Engineer: The target is a transposase family protein from Methanomicrobiales, possibly just one domain of it.

Target sequence: MRPVKVPPMLQTLVQVGLSAVEGREFSMLDSCPHCGGEVSGYDRKVRKFVTLIEGGSARDIHVVVRRFRCSRCGAIVPARAPFYPGTRMGSPVVDLCIVLSRSLTPGKTVALMRALGIAVDRGTVRNLRARDSGEIPTTEMFGTVLPQSMVSLLLAAFRNL

Starting nanobody, numbered sequentially along the chain: QVQLQESGGGLVQPGGSLRLSCAASGTILAKHFIGWYRQAPGKERELVASISRARIINYAESVEGRFTISRDNVKNTLYLQMNSLKPEDTAMYYCRDFRRNSWGQGTQVTVSS

Modelled complex:
């Protein structure tokens, strides 16, 4: 099998940046998205953000999402967090799958993501490619087109080191 | 392979303190996202506190300001210092290693007057 290559600096940035997300809490919610009512803290849920490949082994990176209860309608709603409804990965990772799959087959998309150190299966890429995702802003980093959501996340991780 | 063993639970009066320990073998806790959960009778397990590999710490709202999570990398042990204990803190407390999705056996904390 011919390995897919990415610039080593990009691979390092992605691995370190995504690893730095681990344990981060997303806790911002101004009001209930259903009715506009006031919200108060309810609980915290641990969610998988991405699966990374380190030394040939998979490692799940989790984040913490605060949930709130609306005083008006009673709904339990999550904080603003980088997740799309119905997905099991962080939205920057979903965006990456979608952006790469615009010009690559699901198999080639998986191979490129693995070269960046991200584990995802072909069926997941296929399903995400079929989503109506709207416009996903992109930029280029080290010669690779990446979603802006991923770039922003990576740069924030290094700023906080 | 990874084994987590909780200790330090017991019976304590309201306002009292306890320190829970979670000793790990077969792994190095400094490299893991790890935390404490608790389960009261008839309730689901809830996250109490967690600490990431990079020392990002989270607490449940109900314990913030009263509980402190810490990790001793030399002893390979996770701690939960519980101060100003209330009857509603009564539960079985479990340590959880999120990387391996493994749990300890639990240690009982009972707060009653």
């Amino acid at each position: 099998m011919r390995p897919v290559k990415v610039p080593p600096m990009l691979q390092t940035l992605v691995q370190v940046g995504l690893s730095a997300v681990e344990g981060r809490e997303f806790s911002m919610l101004d009001s209930c998205p259903h009715c506009g009512g006031e919200v108060s803290g309810y609980d915290r849920k641990v969610r998988k953000f991405v699966t990374l490949i380190e030394g040939g082994s998979a490692r799940d990176i989790h984040v913490v999402v605060r949930r709130f209860r609306c005083s008006r309608c009673g709904a339990i709603v999550p904080a603003r967090a980088p997740f799309y409804p119905g997905t099991r990965m962080g939205s920057p990772v979903v965006d990456l799958c979608i952006v790469l799959s615009r010009s690559l087959t699901p198999g080639k998309t998986v191979a490129l993501m693995r070269a960046l150190g991200i584990a995802v299966d072909r069926g997941t890429v296929r399903n995400l490619r079929a989503r109506d995702s709207g416009e996903i802003p992109t930029t280029e980093m080290f010669g690779t087109v990446l979603p802006q959501s991923m770039v922003s996340l990576l740069l924030a991780a290094f700023r906080n080191l | 392979q990874v084994q987590l063993q909780e200790s330090g639970g017991g019976l304590v009066q309201p306002g009292g303190s306890l320190r829970l320990s979670c000793a790990a073998s077969g792994t190095i806790l400094a490299k893991h996202f790890i935390g404490w959960y608790r389960q009261a009778p008839g309730k689901e397990r809830e996250l109490v506190a967690s600490i990431s590999r990079a020392r990002i710490i989270n607490y449940a709202e109900s314990v913030e300001g009263r509980f402190t999570i810490s990790r001793d990398n030399v002893k390979n042990t996770l701690y939960l210092q519980m101060n100003s204990l209330k009857p509603e803190d009564t539960a079985m407390y479990y340590c959880r290693d999120f990387r391996r999705n493994s749990w300890g056996q639990g240690t009982q904390v009972t707060v009653s007057s």

Analyst: All the structures and effects on binding here come from a prediction model, with nothing measured at the bench.

Engineer: The first variant is F33L, in the binder's CDR1. What happens?

Analyst: Predicted affinity falls sharply. F33 lies against the target's loop residues E22 and G23 and its strand residue H62. With leucine, the model cannot place the binder reliably, so a broad, flat ring may be needed to span loop and strand.

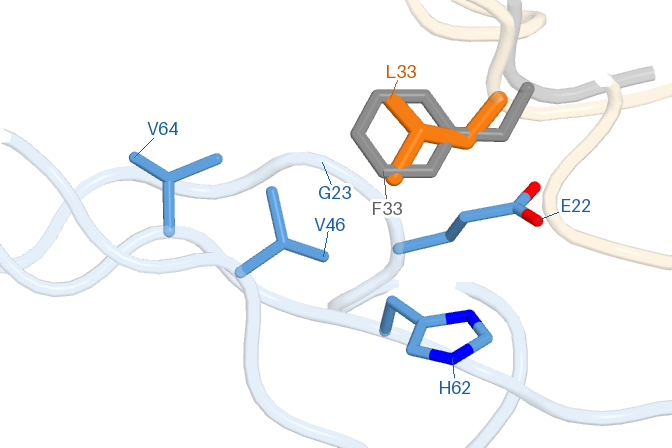
F33L beside target E22, G23, V46, H62 and V64, with the old side chain gray, the new one orange and the target's residues blue. Here and below, any dashes link polar atoms that lie close in one sampled model; the description keeps to bonds found in a majority of the models.

Engineer: What about F98Y, in CDR3?

Analyst: It comes out behind the starting design in the prediction. F98 rests on the target's V46, while the tyrosine variant has no dependable pose. The added hydroxyl may be unwelcome beside that nonpolar side chain.

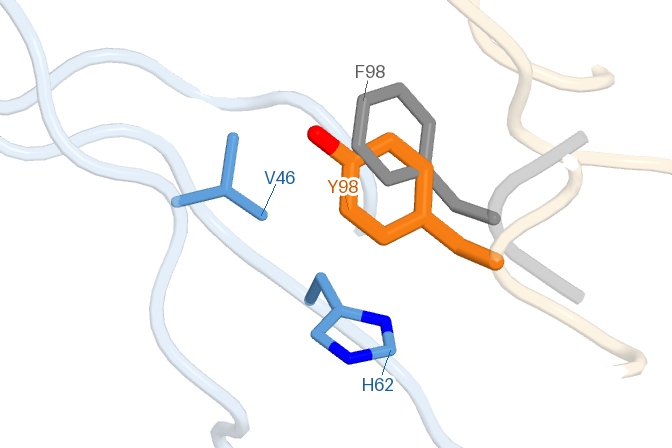
F98Y with target V46 and H62.

Engineer: And S52N, in CDR2?

Analyst: The modelled interaction gets much weaker. Serine sits against the target's E22, and with asparagine the binder's placement becomes uncertain. My inference is that there is little room for a larger side chain.

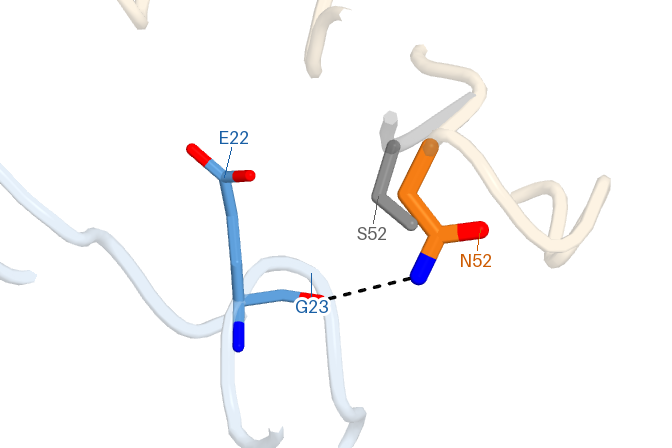
S52N with target E22 and G23.

Engineer: Suppose S52A is combined with R99N in CDR3.

Analyst: Predicted affinity rises, making this the running best. A52 touches the target's E22, as serine did. R99 lay against the target's R59, pairing positive charges. Neutral N99 keeps that contact and hydrogen bonds to E22 and to the backbone of D60, through its own backbone as well. Elsewhere, the binder's K31 gains a backbone hydrogen bond to R59, and F98 reaches H62. The new polar contacts are a plausible explanation, but neither mutation is tested alone.

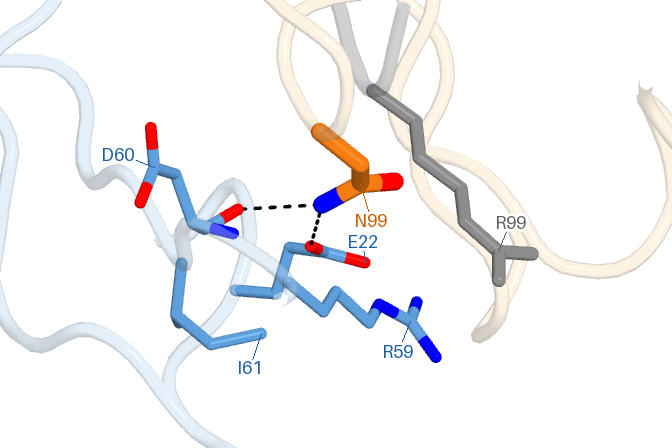
R99N with target E22, R59, D60 and I61.

Engineer: On that background, what does K31G do in CDR1?

Analyst: The modelled interaction gets stronger, so G31 joins the running best. The hydrogen bond to the target's R59 uses the binder's backbone and survives the loss of the side chain. The contacts therefore don't explain the gain, though shedding a positive charge or freeing the loop might help.

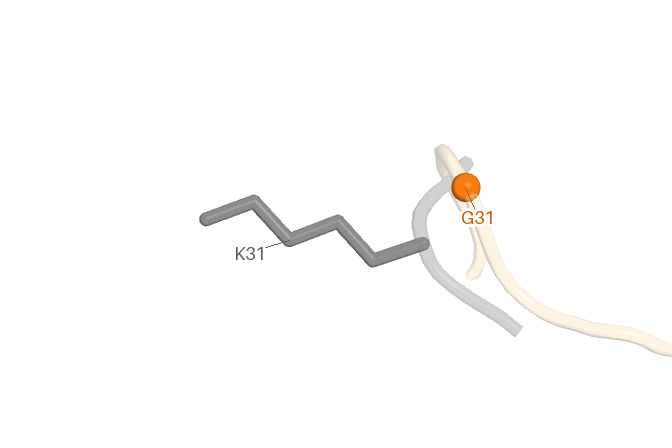
K31G, with no target residue near enough to be drawn.

Engineer: How does A30S fare next door?

Analyst: The prediction is essentially unchanged, and the running best keeps A30. Neither alanine nor serine makes steady contact with the target, so the hydroxyl seems to have no partner there.

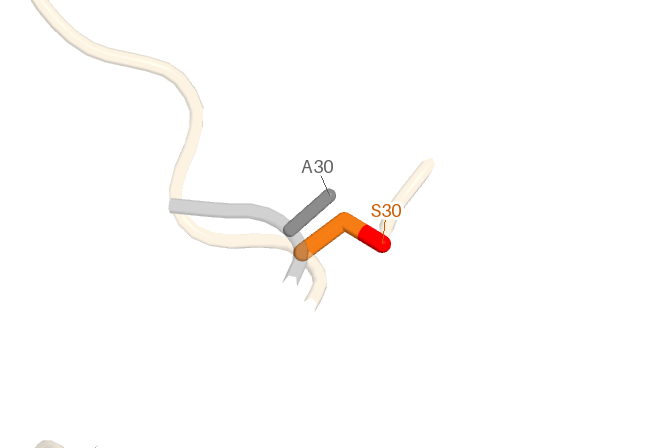
A30S, with no target residue within drawing range.

Engineer: Back in CDR2, what about N58V?

Analyst: It is superior by the score and becomes the running best. N58 hydrogen bonded to the backbone of the target's G23 and touched V64. Valine gives up that bond, stays against V64 and adds contact with E25. Nonpolar packing is apparently worth more here than the hydrogen bond.

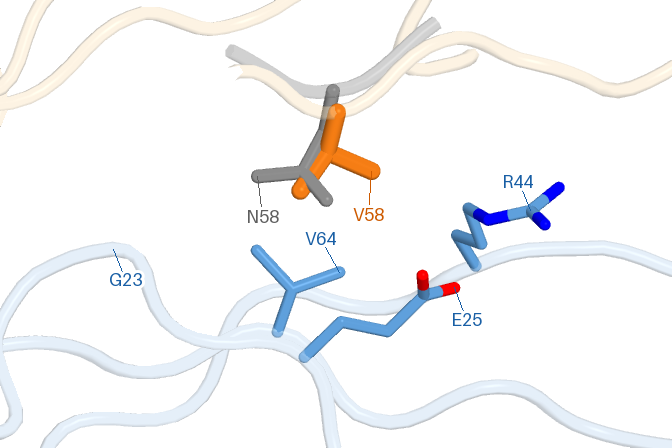
N58V with target G23, E25, R44 and V64.

Engineer: Now take F33V together with N99W.

Analyst: This variant comes out far behind the running best in the prediction, with no trustworthy pose. Valine removes the ring that met the target's E22, G23 and H62. Tryptophan puts bulk where asparagine bonded to E22 and D60. Either could be responsible, or both.

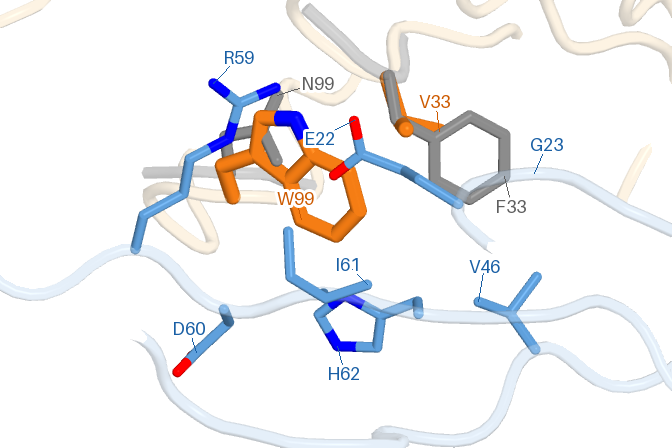
F33V and N99W laid onto the earlier design's pose, with target E22, G23, V46, R59, D60, I61 and H62.

Engineer: What if I56L, in CDR2, is paired with F98V?

Analyst: Predicted affinity drops steeply. I56 leaned on the target's R24, whereas leucine only grazes A20 and E22. V98 still meets H62 but no longer reaches V46. The binder's F33 picks up V64, evidently without making up the difference. Both mutated positions lose packing, so I can't divide the blame.

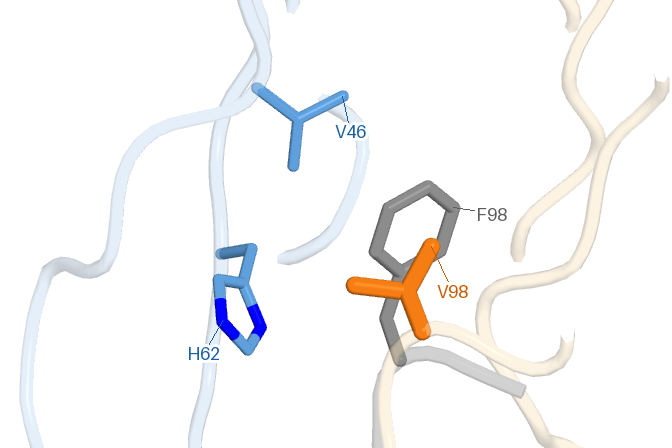
F98V with target V46 and H62.

Engineer: And I56V by itself?

Analyst: It is about level by the score, so I56 stays. Valine keeps the contact with the target's R24 and also touches G23. Like isoleucine, it branches close to the backbone, which may be the shape this loop accommodates.

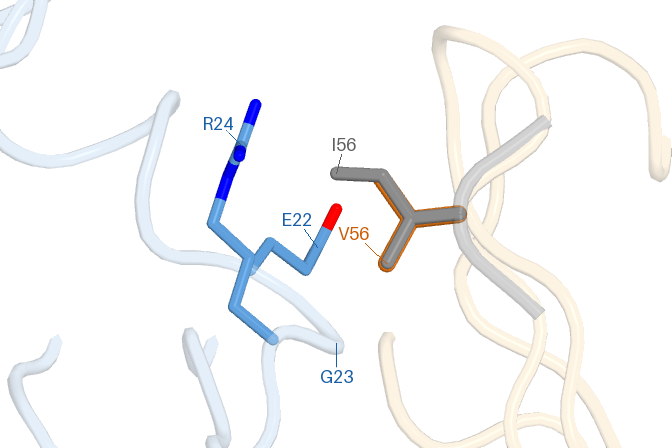
I56V with target E22, G23 and R24.

Engineer: What does R53Y do, also in CDR2?

Analyst: The modelled interaction becomes far weaker. In the starting design, R53 sat near the like charge of the target's R59. In the running best, however, it lies against S19 in a target helix and hydrogen bonds to its backbone. The tyrosine variant yields no reliable arrangement, perhaps because a rigid ring cannot copy arginine's flexible reach.

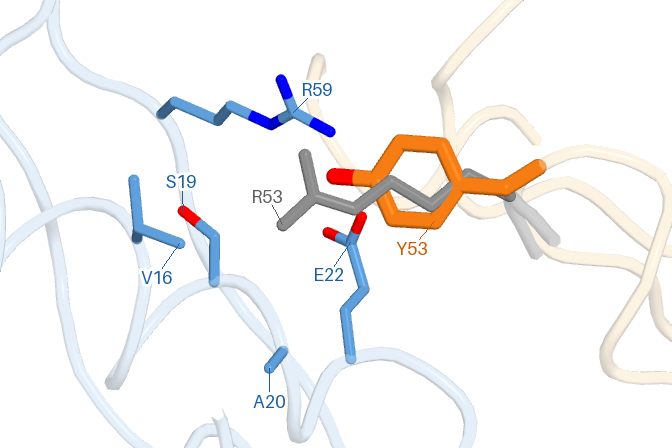
R53Y laid onto the earlier design's pose, with target V16, S19, A20, E22 and R59.

Engineer: How about F33L with N99Y?

Analyst: The pair is greatly inferior by the score. L33 touches the target's E22 and G23 and forms a backbone hydrogen bond to E22, but it loses H62. Y99 stays against R59 without asparagine's bonds to E22 and D60. The binder's G31 also loses its bond to R59, while I56 gains contact with G23. Since F33L was already unfavorable alone in the prediction, tyrosine's share is unclear.

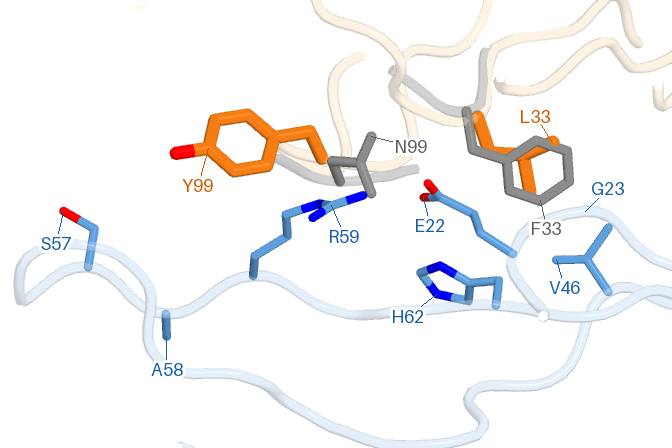
F33L and N99Y with target E22, G23, V46, S57, A58, R59 and H62.

Engineer: What follows from Y59K in CDR2 plus N99A?

Analyst: Predicted affinity falls relative to the running best. K59 preserves tyrosine's backbone hydrogen bond to the target's R44, while A99 has no lasting contact with the target. The binder's framework residue L47 gains contacts with R44 and V64. I suspect the loss of N99's bonds, but a lysine near R44 could also carry an electrostatic cost.

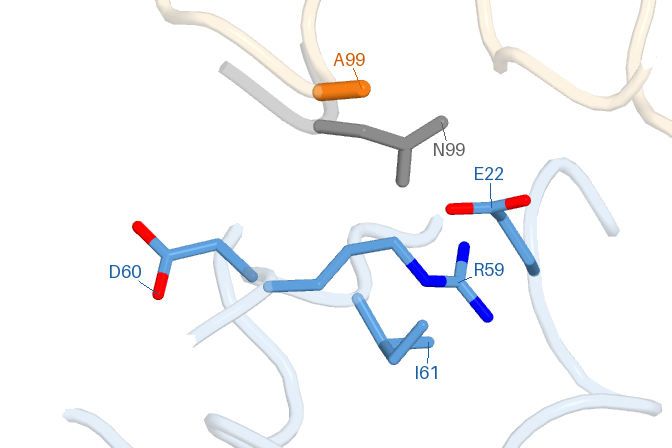
N99A with target E22, R59, D60 and I61.

Engineer: What about F98S on its own?

Analyst: It lands far behind in the prediction. F98 covers the target's V46 and H62, and with serine the model finds no convincing placement. A small polar side chain probably leaves that patch uncovered.

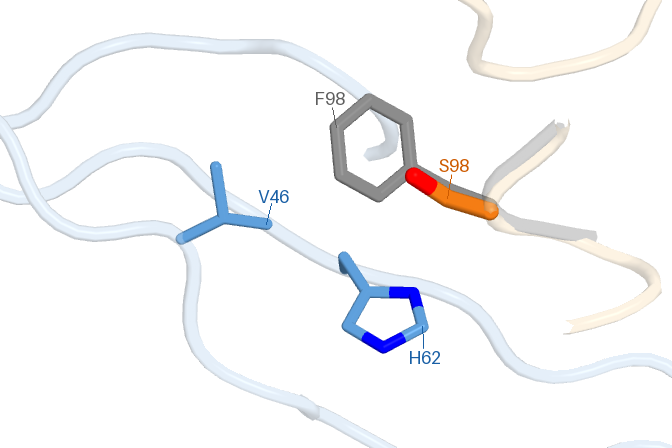
F98S laid onto the earlier design's pose, with target V46 and H62.

Engineer: And F98A?

Analyst: The modelled interaction is much weaker, again without a dependable pose. Alanine is nonpolar but presumably too short to replace the ring against V46 and H62. Taken with tyrosine and serine, this suggests that both size and nonpolar character matter.

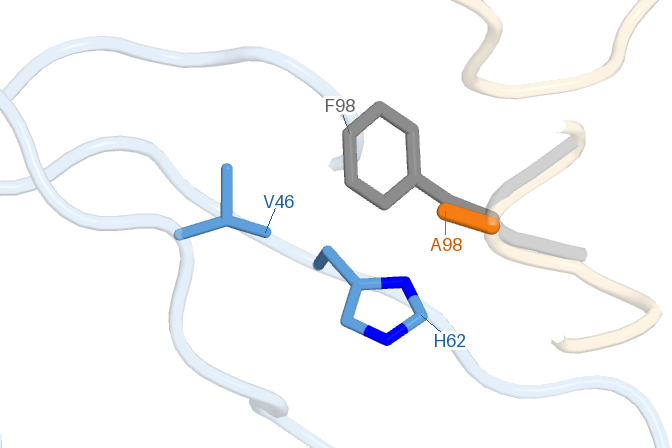
F98A with target V46 and H62.

Engineer: Which design is best overall?

Analyst: The one carrying K31G, S52A, N58V and R99N. Its predicted affinity is far above that of the start, although the modelled interface is only moderately confident.

Final sequence: QVQLQESGGGLVQPGGSLRLSCAASGTILAGHFIGWYRQAPGKERELVASIARARIIVYAESVEGRFTISRDNVKNTLYLQMNSLKPEDTAMYYCRDFNRNSWGQGTQVTVSS

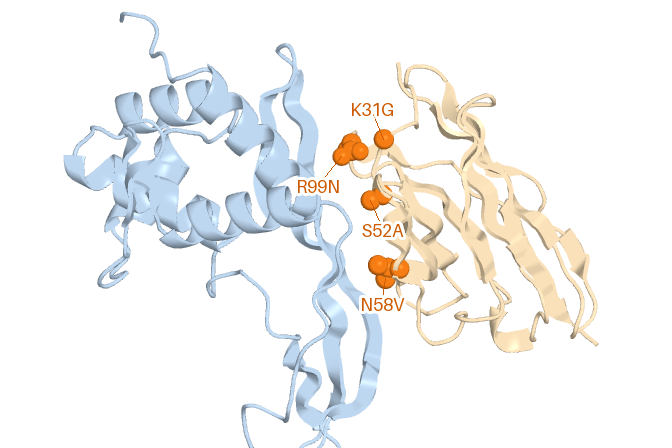
The final complex, with the target pale blue, the binder pale orange and the side chains that differ from the start as orange spheres.

Engineer: So what does this target want from a binder?

Analyst: The predictions favor phenylalanine at binder positions 33 and 98, the first spanning the target's E22, G23 and H62, the second covering V46 and H62. They favor asparagine at 99, bonding to E22 and the D60 backbone, and arginine at 53, reaching the S19 backbone. Position 52 suits a small residue, 56 takes isoleucine or valine against R24, and 58 prefers valine to asparagine against E25 and V64.

Binder positions 31 and 59 bond through their backbones to the target's R59 and R44, with glycine preferred to lysine at 31. In the framework, L47 touches the target's V46 and E61 forms a salt bridge with R66, though neither is varied.

The predictions argue against shrinking either phenylalanine, adding a hydroxyl to F98, or putting asparagine at 52 or tyrosine at 53. Replacing N99 with alanine or a bulky aromatic also looks unfavorable, but that evidence comes only from paired mutations.